Scientist: How does the starting design, an 84-residue minibinder, sit on its target, a DUF1359 domain-containing protein?

Target: MSQEITVDFSEQIAKTQTKIDRLQKLIHHVRNQNIVLDDFKNNHISKDTKFELNLGGILKCSVKINVGTLIPLLEQNIEDNTALINELAKELGIDIN

Starting design: STAVINAGAGAGEPSLIEVMIAHLLMQIAVKQIKDEELKRKLQAVLEEWGPKIDNARNDREGSRVLRELVAEMDRVTAEHNAEQ

Backbone model:
Amino acid sequence: MSQEITVDFSEQIAKTQTKIDRLQKLIHHVRNQNIVLDDFKNNHISKDTKFELNLGGILKCSVKINVGTLIPLLEQNIEDNTALINELAKELGIDIN
Amino acid sequence: STAVINAGAGAGEPSLIEVMIAHLLMQIAVKQIKDEELKRKLQAVLEEWGPKIDNARNDREGSRVLRELVAEMDRVTAEHNAEQ
Repeated sequence: MSQEITVDFSEQIAKTQTKIDRLQKLIHHVRNQNIVLDDFKNNHISKDTKFELNLGGILKCSVKINVGTLIPLLEQNIEDNTALINELAKELGIDIN
Repeated sequence: STAVINAGAGAGEPSLIEVMIAHLLMQIAVKQIKDEELKRKLQAVLEEWGPKIDNARNDREGSRVLRELVAEMDRVTAEHNAEQ
């Protein structure tokens, strides 16, 4: 009776490294989002200033929105990304405090 | 006053911050799509491209990344429509 146990960690290591890479990128992304949010809240930009996005390919759309409406949407996106950061950290067994 | 960001044909060259705002506005636009499967596919593309936008080093690189994002969204939409 053989009791030799062989474990191949190569796939698990690659998957873990992928999650770490995604976590680091997402943390960086949220940091950049907060810079933009701070610019909107504490800059001289009027809440009535509008941003207009125009797309012209197969997916045709146009979005026009003022800074005042954009702020809570950006805040919600930051909250969603922060929740994902916390989920990824939990999956990895990492404390991000 | 209005800041205009053009991401398709005939677009100017947006600044890096305008590229980030365009990415956010695309997320808002995609949420309005009624086809739930197409919406999910496009939301996945937008999530993937956030880091690529973050890593852009200058306005020219940011503009290129934004054009590539739009092209990928168009490709996904065309593929989805062909499946219907």

Colleague: Its strand pairs with the target's along Lys50, Glu52 and Asn54. Its first helix covers a hydrophobic target surface including Val36, Phe40, Phe51 and Leu53, its second meets His28 and His29, and its third reaches the loop around Leu59. All structures and binding effects here come from computation rather than measurement.

Scientist: Take that as the baseline, until a variant improves on it. Binder Ser1 shares a backbone hydrogen bond with target Lys50. Tighter or looser binding after p.Ser1Asp?

Colleague: Neither, really, in the prediction. Aspartate keeps that bond, which presumably depends little on the side chain. Serine stays.

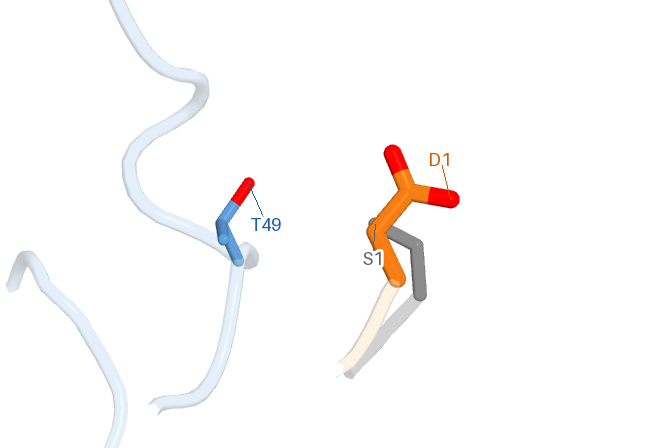
p.Ser1Asp near target Thr49, with the old side chain gray, the new one orange and target residues blue. Here and below, any dashes link polar atoms that lie close in one sampled model; the description keeps to bonds found in a majority of the models.

Scientist: Binder Ile21 rests on target Phe40 and Phe51, Leu25 on Phe51 and Leu53, and Asn55 grazes His28. Does combining p.Ser1Asp, p.Ile21Asn, p.Leu25Trp and p.Asn55Gln make a better binder?

Colleague: No, a far worse one is predicted. Its placement is too uncertain to describe contacts. Burying polar asparagine or bulky tryptophan could be costly, but this trial cannot assign blame.

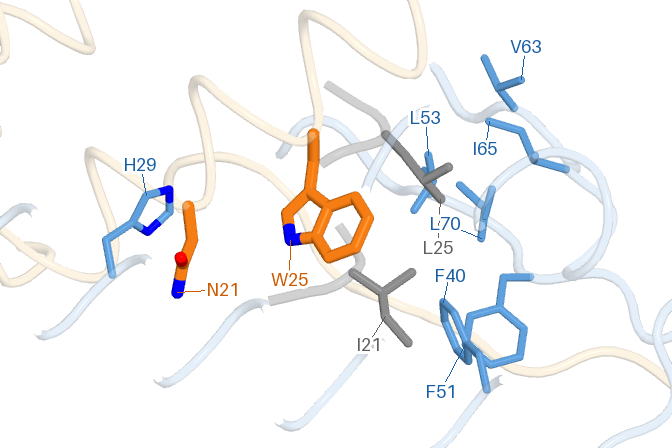
p.Leu25Trp and p.Ile21Asn with target Phe40, Phe51 and Leu53.

Scientist: Binder Ala3 touches target Phe51 and pairs with the backbone of Lys50 and Glu52. Does the p.Ala3Ile variant bind more tightly than the baseline?

Colleague: Yes, far more tightly as modelled, and it becomes the baseline. Isoleucine keeps those contacts and adds target Thr49. Its branched side chain suits a strand and probably covers surface that alanine leaves open.

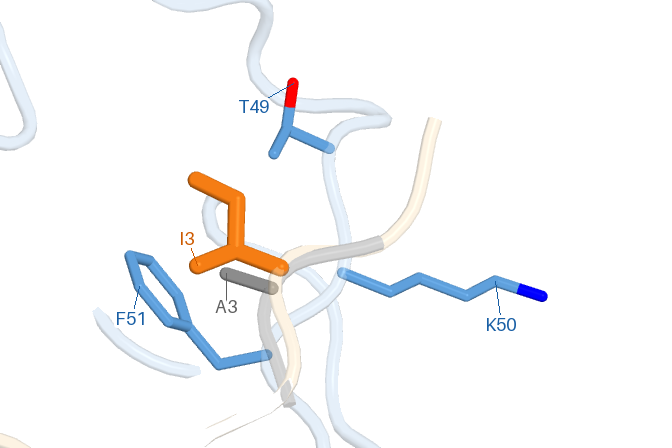
p.Ala3Ile beside target Thr49, Lys50 and Phe51.

Scientist: Binder Gly50, in the second helix, has no consistent contact with the target. Does p.Gly50Met sacrifice binding strength?

Colleague: No, predicted strength improves greatly, and the substitution is carried forward. Methionine lies against target Lys25 and His29. It probably fills a gap, and replacing flexible glycine may also steady the helix.

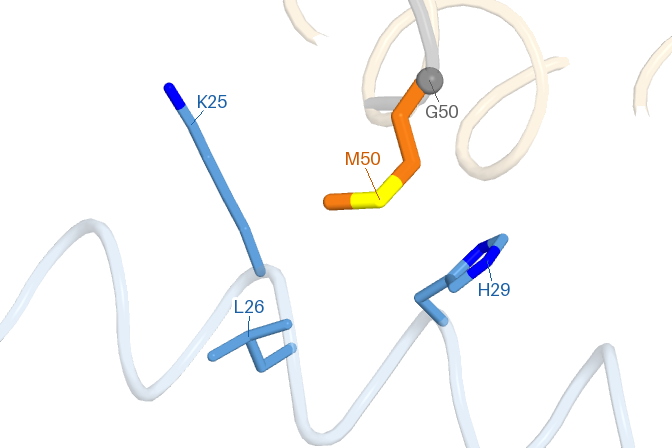
p.Gly50Met with target Lys25, Leu26 and His29.

Scientist: Binder His23, in the first helix, also lacks a regular partner. Weaker or stronger: the binder with p.His23Phe?

Colleague: Neither, by the prediction, so histidine stays. Phenylalanine meets target His29, while binder Leu25 and Ile28 pick up target Phe51 and Ile65, respectively. Added contacts need not bring a benefit.

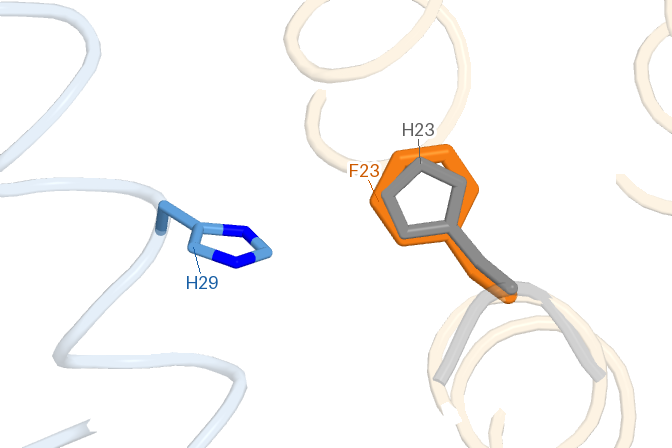
p.His23Phe beside target His29.

Scientist: Binder Asn6 hydrogen-bonds to target Asn54. In the binder's first helix, Ile17 touches target Val36 and Asp39, Leu25 touches Leu53, Val63 and Leu70, and Met26 touches Leu53 and Leu55. Imagine the baseline with p.Asn6Tyr, p.Ile17Asn, p.Leu25Trp and p.Met26Thr. How would its affinity compare?

Colleague: Much lower affinity is expected. Tyrosine trades the hydrogen bond for packing, asparagine bonds to target Asp39, and tryptophan exchanges target Leu70 for Ile65 and Leu73. Threonine only skims target Leu55. Lost methionine packing or crowding by tryptophan may contribute, though neither is isolated.

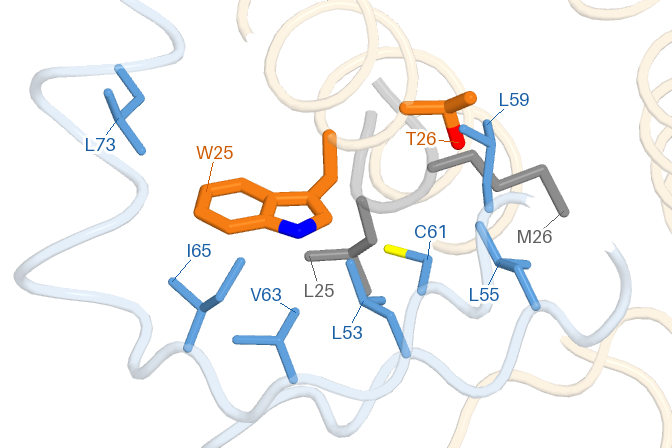
p.Leu25Trp and p.Met26Thr among target Leu53, Leu55, Val63, Ile65 and Leu73.

Scientist: In the baseline's strand, Thr2 leans on target Lys64. Tighter or looser binding after p.Thr2Asn?

Colleague: Looser, as computed. Asparagine only brushes target Lys50 and Lys64, and binder Ala29 loses target Val63. Threonine favors strands more than asparagine does, so it may hold this segment in place better.

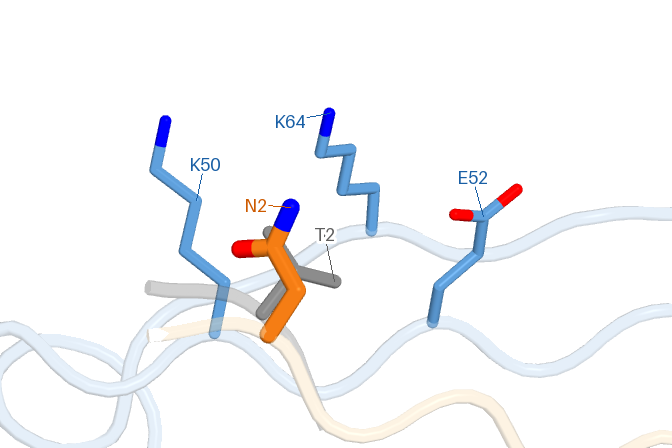
p.Thr2Asn near target Lys50, Glu52 and Lys64.

Scientist: Binder Asp54 nestles against target His28 and His29, hydrogen-bonding with both and with Asn32. Binder Leu42 and Met73 touch target Leu59, and binder Asn6 bonds to target Asn54. Do p.Asn6Asp, p.Leu42Ala, p.Asp54Asn and p.Met73Arg together make a better binder?

Colleague: No, a much worse one in the model. Binder positions 6 and 42 disengage, and 54 keeps a hydrogen bond only to target Asn32. Arginine reaches target Leu55 and bonds to Leu59's backbone, but strand pairing at target Asn54 disappears. Any of these losses could matter.

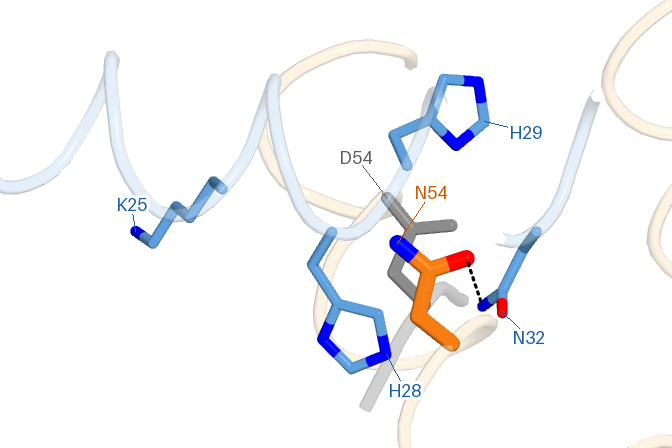
p.Asp54Asn with target Lys25, His28, His29 and Asn32.

Scientist: Take binder Asp54 alone, with its bonds to target His28, His29 and Asn32. Does the p.Asp54Asn variant bind more tightly than the baseline?

Colleague: No, far less tightly, the prediction says. Asparagine still touches target His29, but the hydrogen bonds vanish. It removes the negative charge and swaps an acceptor oxygen for a donor group, which probably disrupts the network. This alone could account for the previous trial, without clearing the other substitutions.

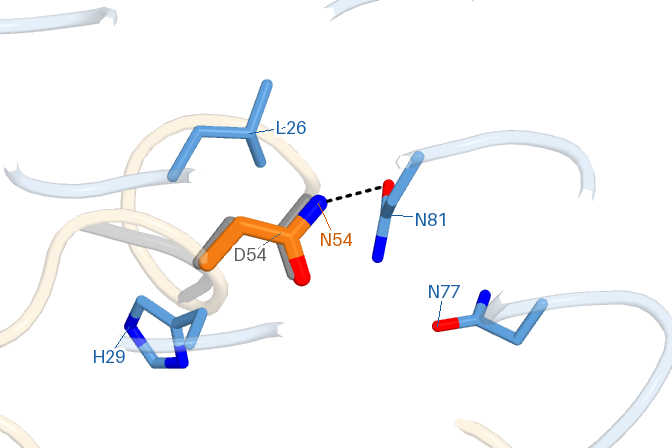
p.Asp54Asn, with the old binder laid onto the new pose, and target Leu26, His29, Asn77 and Asn81.

Scientist: Binder Ile17 contacts target Val36 and Asp39, Leu25 contacts Leu53, Val63 and Leu70, and Leu42 contacts Leu59. Binder Ile28 grazes target Val63, Leu70 and Leu73. Does combining p.Ile17Ser, p.Leu25Thr, p.Ile28Phe and p.Leu42Phe sacrifice binding strength?

Colleague: Yes, a great deal of predicted strength is lost. Serine falls out of contact and threonine loses target Leu70. The phenylalanines at 28 and 42 meet target Leu73 and Leu59, respectively. Perhaps they cannot offset having small polar residues where hydrophobic ones sat.

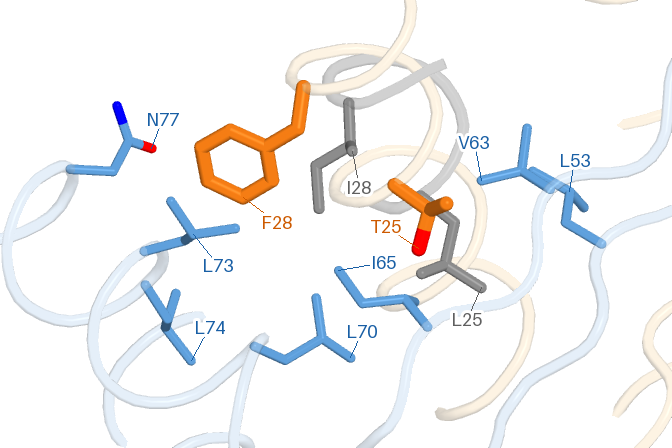
p.Leu25Thr and p.Ile28Phe among target Leu53, Val63, Leu70 and Leu73.

Scientist: Binder Leu24 only just reaches target Phe40, Leu70 and Leu74. Weaker or stronger: the binder with p.Leu24Met?

Colleague: Neither, as modelled, so the baseline stands. Methionine settles against target Phe40 and Leu74, while binder Ile21 gains target Val36 and binder Ala29 loses target Val63. These similarly sized hydrophobic side chains may be roughly interchangeable here.

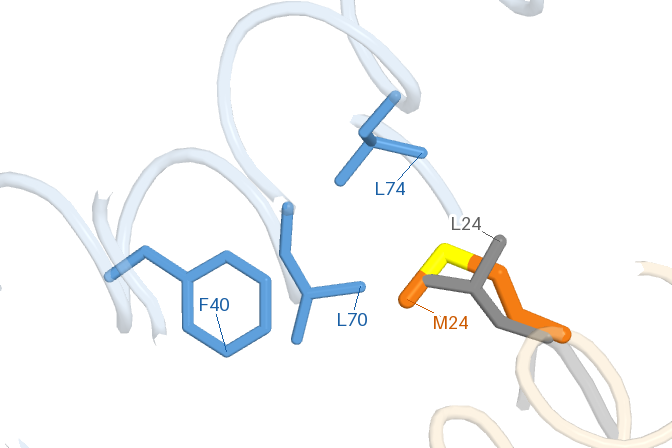
p.Leu24Met with target Phe40, Leu70 and Leu74.

Scientist: Binder Met20 lies against target Asn32 and Val36. Imagine a version differing from the baseline only by p.Met20Tyr. How would its affinity compare?

Colleague: Its computed affinity is far lower. Tyrosine touches the same residues, so the contacts don't explain it. Possibly a rigid ring fits less comfortably than a flexible chain.

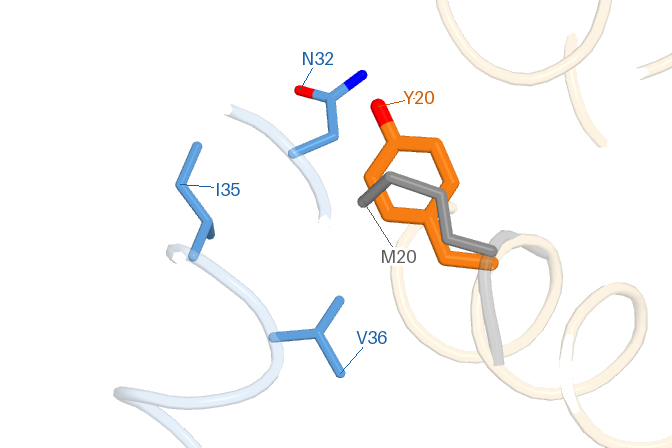
p.Met20Tyr beside target Asn32, Ile35 and Val36.

Scientist: Back to binder Asn6 and its hydrogen bond to target Asn54. Tighter or looser binding after p.Asn6Gln?

Colleague: Neither, really, by the prediction, and asparagine stays. The longer glutamine loses the bond and makes only glancing contact, suggesting that this bond contributes little.

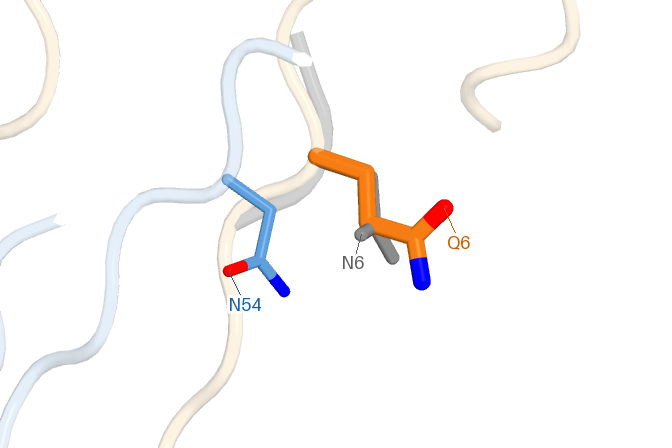
p.Asn6Gln beside target Asn54.

Scientist: Binder Ile17 sits against target Val36 and Asp39. Does p.Ile17Val make this a better binder?

Colleague: No, a worse one is expected. Valine loses target Val36 and scarcely reaches Asp39, although binder Ile21 picks up Val36. Both side chains are hydrophobic, so isoleucine's extra reach probably matters.

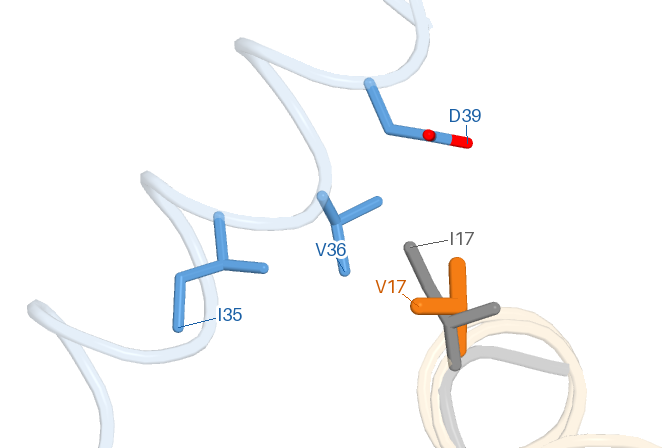
p.Ile17Val with target Ile35, Val36 and Asp39.

Scientist: In the binder's strand, Val4 brushes target Glu52 and Asn54. Does the p.Val4Thr variant bind more tightly than the baseline?

Colleague: No, about as tightly in the model, so valine remains. Threonine hydrogen-bonds to target Glu52, which may simply replace bonds both groups would make with water.

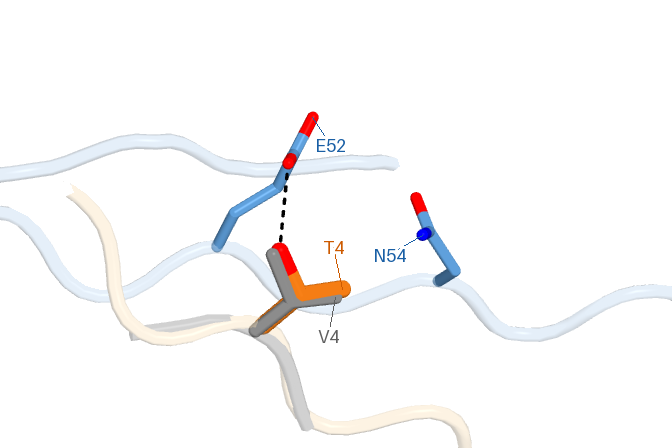
p.Val4Thr near target Glu52 and Asn54.

Scientist: Consider binder Asp54 again, bonded to target His28, His29 and Asn32. Does p.Asp54Thr sacrifice binding strength?

Colleague: Yes, predicted strength falls steeply. Threonine touches target His28 and bonds to Asn32 but loses His29, and binder Asn55 loses its bond to target His28. Like asparagine, it is neutral and bonds to neither histidine, suggesting that aspartate's charge and geometry matter.

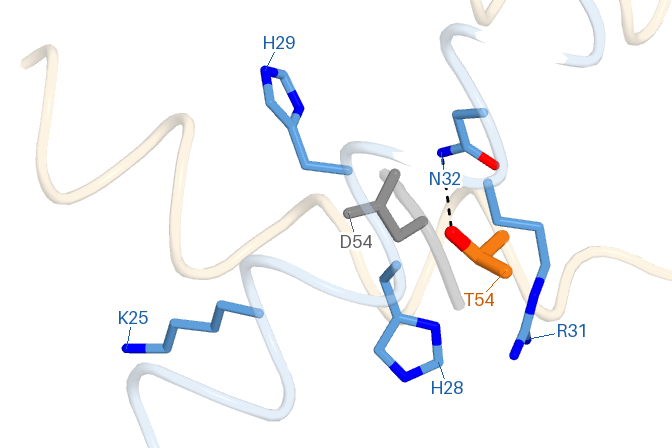
p.Asp54Thr with target His28, His29 and Asn32.

Scientist: Binder Ile3 touches target Thr49 and Phe51, and Met20 touches Asn32 and Val36. Binder His23 has no regular partner, and Leu24 skims target Phe40, Leu70 and Leu74. Weaker or stronger: the binder with p.Ile3Arg, p.Met20Gln, p.His23Leu and p.Leu24Phe?

Colleague: Stronger, as predicted, making it the new baseline. Arginine preserves the packing and strand pairing, glutamine keeps methionine's partners, and leucine grazes target His29. Phenylalanine spreads across target Leu70, Leu73, Leu74 and Asn77. Filling that largely hydrophobic patch is a plausible reason, but no substitution can be credited alone.

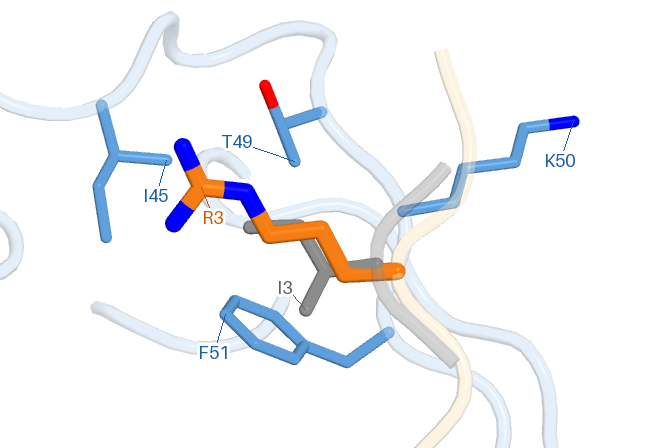
p.Ile3Arg with target Ile45, Thr49, Lys50 and Phe51.

Scientist: Which design is best overall?

Colleague: That one, with a confidently modelled interface and far better predicted binding than the start. It differs from the start by p.Ala3Arg, p.Met20Gln, p.His23Leu, p.Leu24Phe and p.Gly50Met.

Final design: STRVINAGAGAGEPSLIEVQIALFLMQIAVKQIKDEELKRKLQAVLEEWMPKIDNARNDREGSRVLRELVAEMDRVTAEHNAEQ

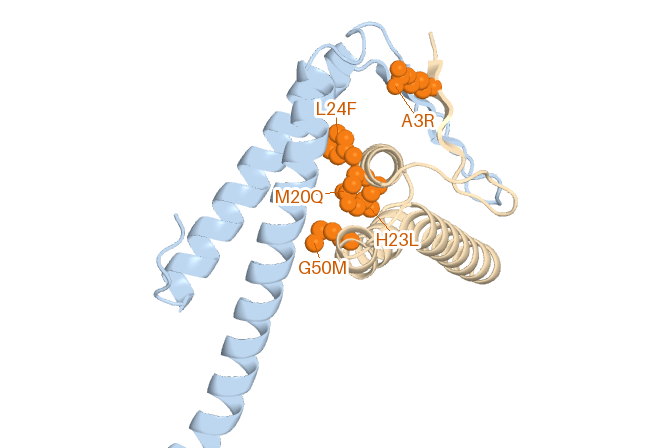
The final complex, target pale blue and binder pale orange, with side chains that differ from the start as orange spheres.

Scientist: What does this target want from a binder?

Colleague: The predictions favor a strand paired along target Lys50 to Asn54, with threonine at binder position 2 and a side chain at 3 large enough to reach target Thr49 and Phe51. Along the binder's first helix, they favor isoleucine at 17 and a flexible chain at 20. Hydrophobic residues at 21, 25 and 26 and phenylalanine at 24 also look suitable, though that evidence comes from combined substitutions. On the second helix, they favor Met50 against target His29, and Asp54 bonded to target His28, His29 and Asn32.

They argue against asparagine or threonine at binder position 54, tyrosine at 20 and shortening 17, and less directly against small polar residues on the hydrophobic face. An extra contact at 4 or 23 alone brings no clear predicted gain.